Client: How does a nanobody grip a site where greasy strand residues lie among acidic and polar ones? The target is a TRAM domain-containing protein from Planctomycetia, possibly just one domain of it.

Target: MTAEKFETVLDEIRLRQGTRNPVVQLDTAGRTIRGRVGDFVVDRSSRRPHSPFGIVSIEQPGLVPGPLLLVQVADILEDGVREVPARRAALAGSGV

Starting nanobody: QVKLEESGGGLVQAGGSLRLSCAASERPFDLFPMAWFRQAPGAEREFVAVIVLGVDFTYYADSVKGRFTISRDNAKVTVYLQMNNLKREDTAVYFCAVGGGSGYVNIASGYQYWGQGTQVTVSS

The two are predicted to dock like this:
Amino acid sequence: MTAEKFETVLDEIRLRQGTRNPVVQLDTAGRTIRGRVGDFVVDRSSRRPHSPFGIVSIEQPGLVPGPLLLVQVADILEDGVREVPARRAALAGSGV
Amino acid sequence: QVKLEESGGGLVQAGGSLRLSCAASERPFDLFPMAWFRQAPGAEREFVAVIVLGVDFTYYADSVKGRFTISRDNAKVTVYLQMNNLKREDTAVYFCAVGGGSGYVNIASGYQYWGQGTQVTVSS
């Protein structure tokens, strides 16, 4: 997935749920990742003119502070971003 | 194969400062994490700080937040750890590490390449 497409999808989820840090499910070739979105950072450097690079940090539920997973957005499959509804995300977060 | 060499360790009084350096034999790929870990005698390696090359991302362990700063040079072959207001509990061997692409950044198993370590000793 491109960083531009990921940003668009994430911003739509943010708007629907009214939060900057939604819980999402990310499908990659090797695994499915579920957790709370932390930061999304894009490399807009002219040194890589062909496609913007992006990373997203995922805080996995459970321990606090828990493991912090960085996902390169290029590793996310096309249509691989799944919204976790805010009601279910709240139950998952509180169920630690 | 990336080879890592730490330097800048030594003996310092509590409240003092040190700057560690980690030189990489070649520039790691962009978006790969470079991190500092530390290990006190008889303990497991503990995460300290991480920087991701190619973007503006840093992350710190709570125990060092506000006292330590991770940074890189413009060529991105050297990573620094500025350690201010050092405490006795900061005494450890400090390791530089480089990870792969996507992965956990605050646990040691996320890193494939490690330096030999540099000793930091904080006296009272």

Consultant: It has to cover hydrocarbon without stranding polar groups. Initially, CDR1 and CDR2 lie against target V41, F53, I55, L68 and L70, while CDR3 pairs backbone to backbone with L68 and L70. Numbering is sequential along each chain. All structures and outcomes here are predicted, and none is measured.

Client: What does Y59→I do in the first round?

Consultant: The ranking holds steady. Either side chain at this CDR2 position rests on target L68, so the ring seems dispensable. Only gains are carried into the working design, so Y59 stays.

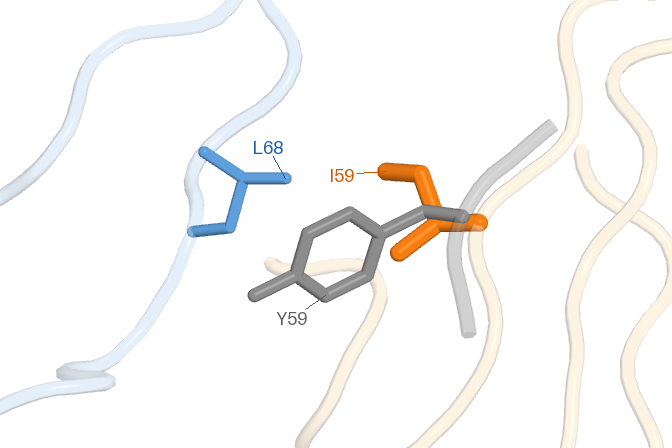
Y59→I beside target L68, with the old side chain gray, the new one orange and target residues blue. Dashes in these pictures mark polar contacts in a single prediction; only those that persist from model to model count as bonds in the text.

Client: And Y104→F, in CDR3?

Consultant: It is predicted to be tolerated. Phenylalanine gives up the hydrogen bond to target Q60 but still lies against Q60, P67 and L69, suggesting that the hydroxyl adds little.

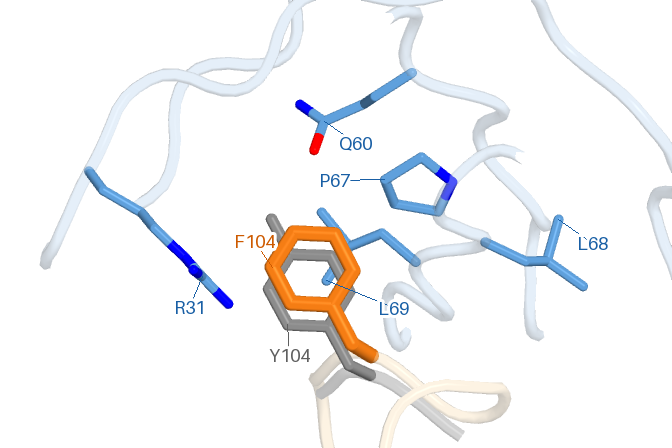
Y104→F with target R31, Q60, P67, L68 and L69.

Client: What about Y104→R?

Consultant: Computed binding hardly moves. Arginine retains only the contact with target P67, while binder F57 picks up target L68, which may compensate.

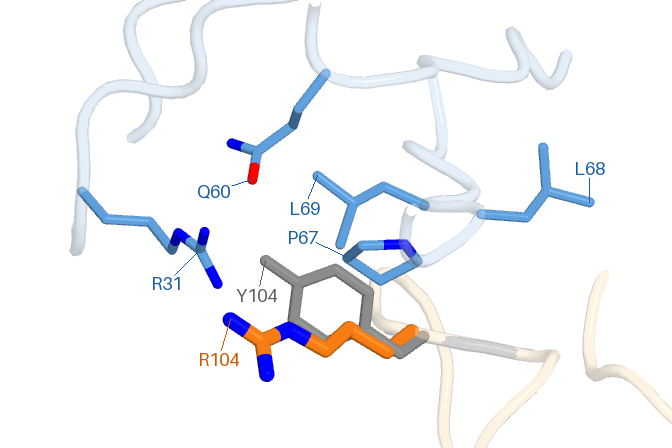
Y104→R with target R31, Q60, P67, L68 and L69.

Client: How does G54→N fare in CDR2?

Consultant: It ranks about level. Glycine grazes target D43, whereas asparagine leans on target F53, with no evident benefit.

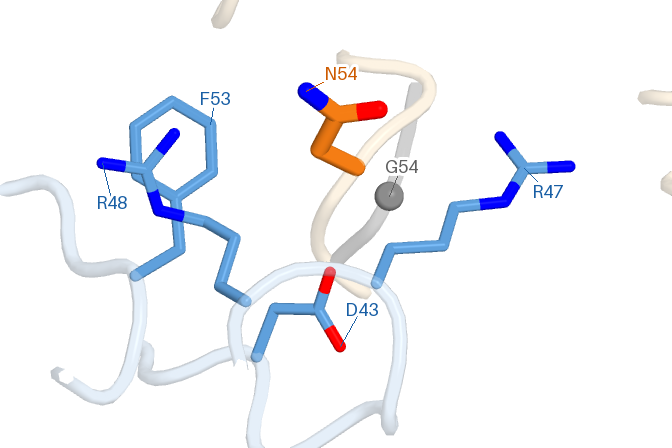
G54→N near target D43, R47, R48 and F53.

Client: And L31→R, in CDR1?

Consultant: The modelled interface improves, and this becomes the working design. Leucine touches target F53, I55 and Q72; arginine keeps F53 and forms a salt bridge with D43. Its long stem and charged tip probably suit a spot where a ring neighbours an acid. Elsewhere, binder V55 gains target F53, and binder S102 loses its hydrogen bond to target D75.

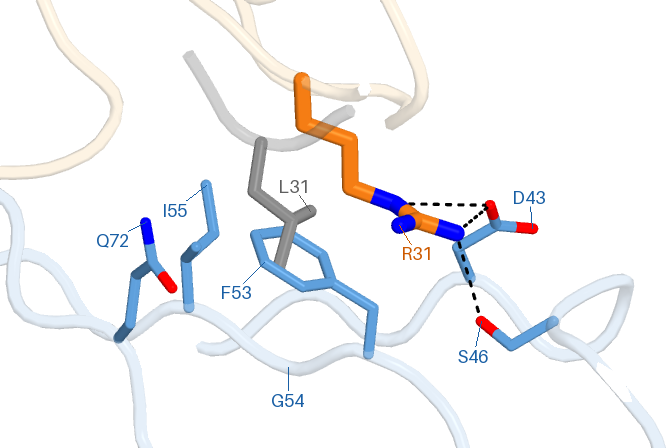
L31→R among target D43, F53, I55 and Q72.

Client: What comes of S102→D in CDR3?

Consultant: The score is essentially unchanged. Serine skims target L70, V71, Q72 and D75; aspartate skims L69 and the target's own R31. Backbone hydrogen bonds from binder G101 and G103 to target Q72 and L70 disappear at no apparent cost.

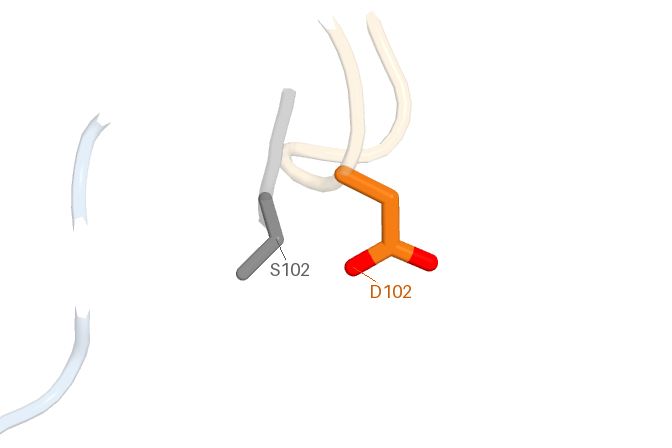
S102→D, with the old binder laid onto the new pose.

Client: Does G54→I matter?

Consultant: It ranks neither higher nor lower. Isoleucine settles against target D43 and F53, where glycine only brushes D43. Other contacts shift, including binder S102 regaining its bond to target D75, but the additions bring no net gain.

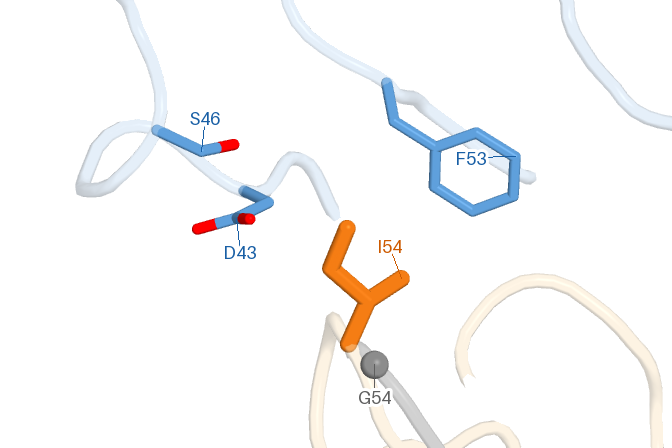
G54→I near target D43, S46 and F53.

Client: What happens with Y104→H?

Consultant: Computed binding goes down. Histidine keeps the hydrogen bond to target Q60 and the contacts with P67 and L69, losing only the packing against Q60. Arginine loses more without penalty, albeit in the starting design, so the contacts leave this unexplained.

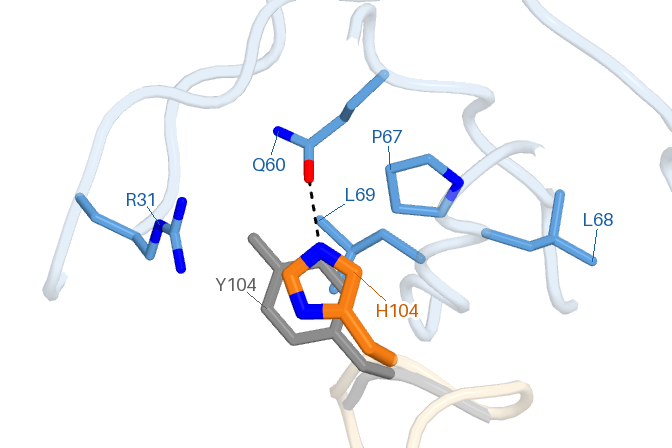
Y104→H with target R31, Q60, P67, L68 and L69.

Client: And the mutation S102→G?

Consultant: The prediction is neutral. In place of serine's glancing contacts, glycine makes a backbone hydrogen bond to target R31. Binder Y104 gains target L68, while binder G101 and G103 again lose their backbone bonds. The side chain here appears to matter little.

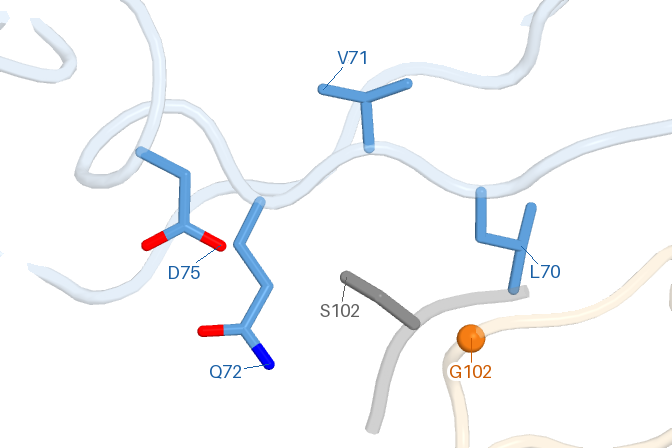
S102→G near target L70, V71, Q72 and D75.

Client: How about F57→V, in CDR2?

Consultant: It is inferior by the score. Phenylalanine spans target D39, V41, I55, S57 and L70, while valine reaches only V41. A short branched side chain, though hydrophobic, probably cannot cover this stretch of sheet. Binder R27 also comes near target R48, a possible repulsion.

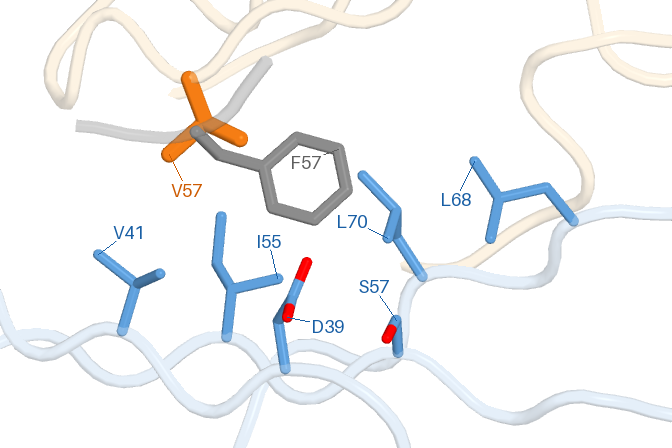
F57→V over target D39, V41, I55, S57, L68 and L70.

Client: What does G101→L do in CDR3?

Consultant: It ranks higher and joins L31→R in the working design. Glycine's backbone hydrogen bond to target Q72 gives way to faint leucine contacts with F53, L70 and Q72. Binder G103 loses its backbone bond to target L70, and binder V55 and F57 lose target I55 and D39, respectively. These contacts do not account for the gain.

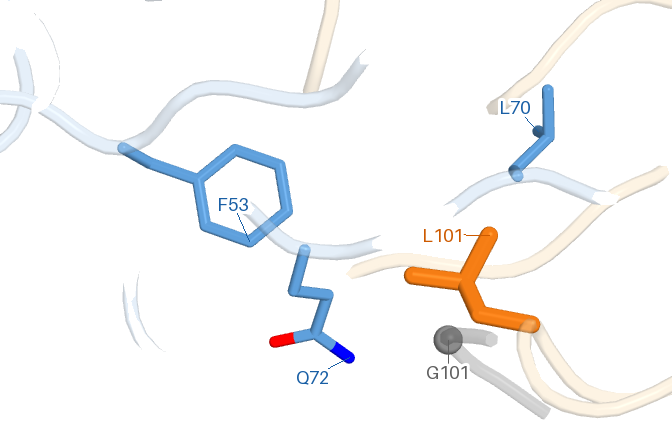
G101→L near target F53, L70 and Q72.

Client: And a round with G54→H?

Consultant: The modelled interface deteriorates sharply. Unlike glycine, histidine hydrogen-bonds to target D43 and rests on F53, but binder R31 loses its salt bridge to D43, and binder F57 loses target I55. Since asparagine and isoleucine are tolerated in earlier designs, competition for D43 is a likelier cause than simply adding a side chain.

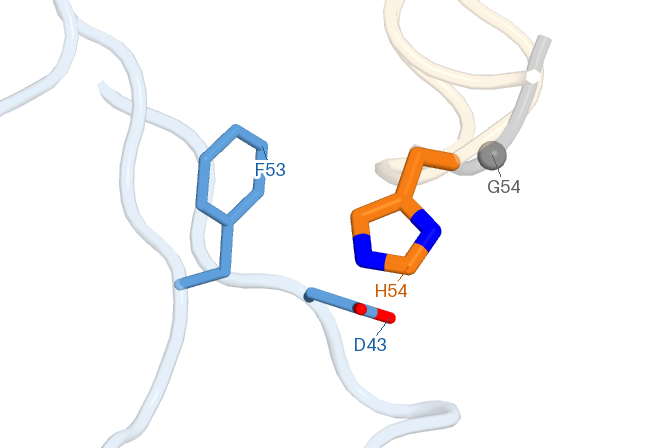
G54→H beside target D43 and F53.

Client: What about V105→L, in CDR3?

Consultant: That ranks lower. Both residues pair with the backbone of target L68 and nestle against L68 and L70, and binder Y104 even recovers its hydrogen bond to target Q60. The contacts offer no explanation, though valine's preference for strand geometry might.

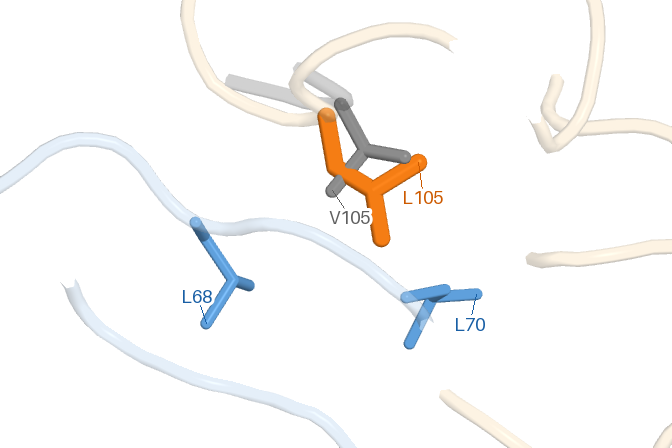
V105→L against target L68 and L70.

Client: What if the binder takes R31→L?

Consultant: The reversal is predicted to be damaging. Leucine still touches target F53 but cannot form the salt bridge with D43, and binder F57 slips off target I55. Both directions of this swap favor arginine, supporting a role for the charge pair.

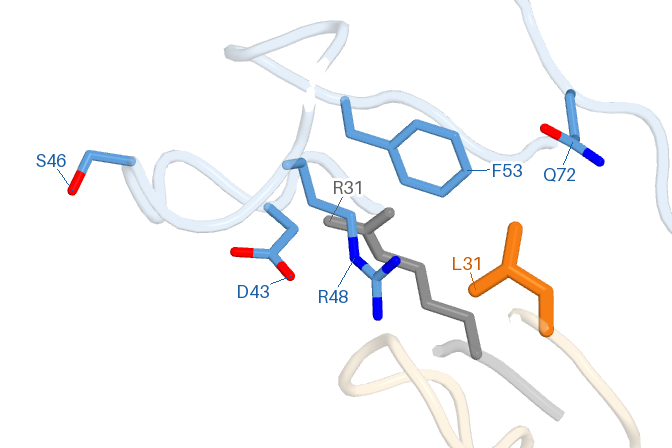
Binder R31→L among target D43, S46, R48, F53 and Q72.

Client: How does F57→T come out?

Consultant: Computed binding goes down steeply. The ring's coverage of target V41, I55, S57 and L70 shrinks to marginal contact with D39 and V41, and binder R31 loses its salt bridge. As with valine, lost coverage is the likely cause, perhaps worsened by threonine's polarity.

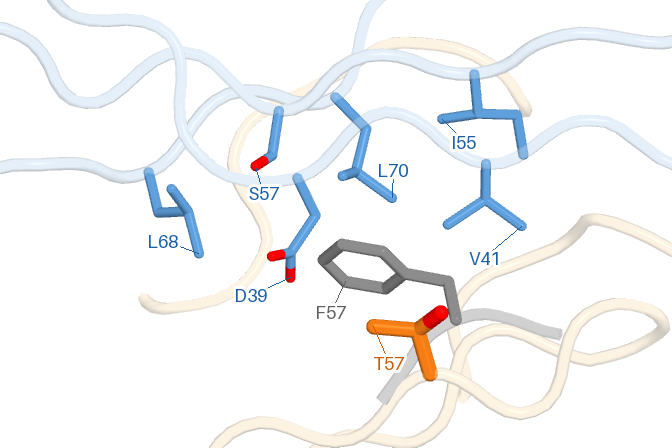
F57→T over target D39, V41, I55, S57, L68 and L70.

Client: And N106→Y, in CDR3?

Consultant: It ranks far lower. Asparagine hydrogen-bonds to the backbone of target G66 and L68 and fits against P67 and L68. The tyrosine variant cannot be placed reliably, so its contacts are unknown; plausibly, a bulky ring cannot replace a compact amide here.

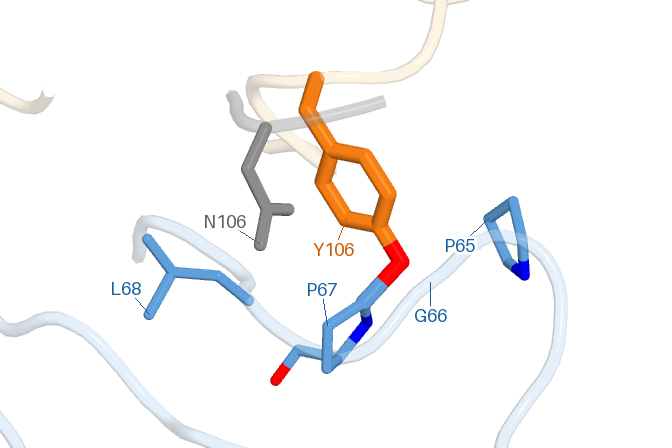
N106→Y near target P65, G66, P67 and L68.

Client: Which design is best overall?

Consultant: The one carrying L31→R/G101→L. It ranks far above the start, with moderate confidence in its predicted interface.

Final nanobody: QVKLEESGGGLVQAGGSLRLSCAASERPFDRFPMAWFRQAPGAEREFVAVIVLGVDFTYYADSVKGRFTISRDNAKVTVYLQMNNLKREDTAVYFCAVGGLSGYVNIASGYQYWGQGTQVTVSS

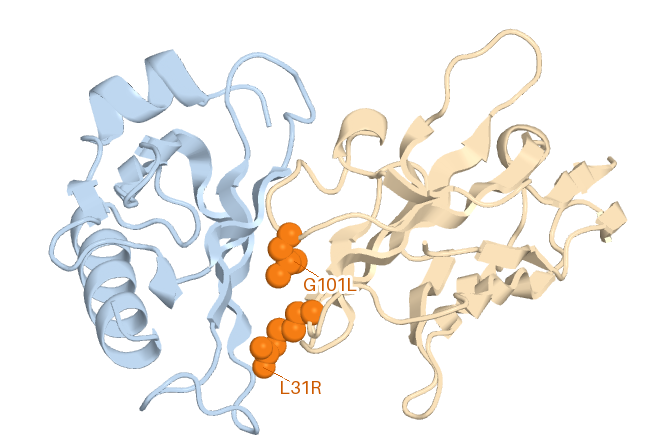
The final complex, target pale blue and binder pale orange, with the side chains of L31→R/G101→L as orange spheres.

Client: So what does this target want from a binder?

Consultant: The predictions favor arginine at binder position 31 to pair with target D43, and a broad aromatic ring at 57 across target V41, I55 and L70. In CDR3, they favor valine at 105 along target L68, asparagine at 106 to bond with the target backbone, and leucine over glycine at 101, for unclear reasons. Binder positions 59 and 102 look permissive on the few mutations tried, and 54 and 104 partly so. The predictions argue against histidine at 54 or 104, small side chains at 57, leucine at 31 or 105, and tyrosine at 106.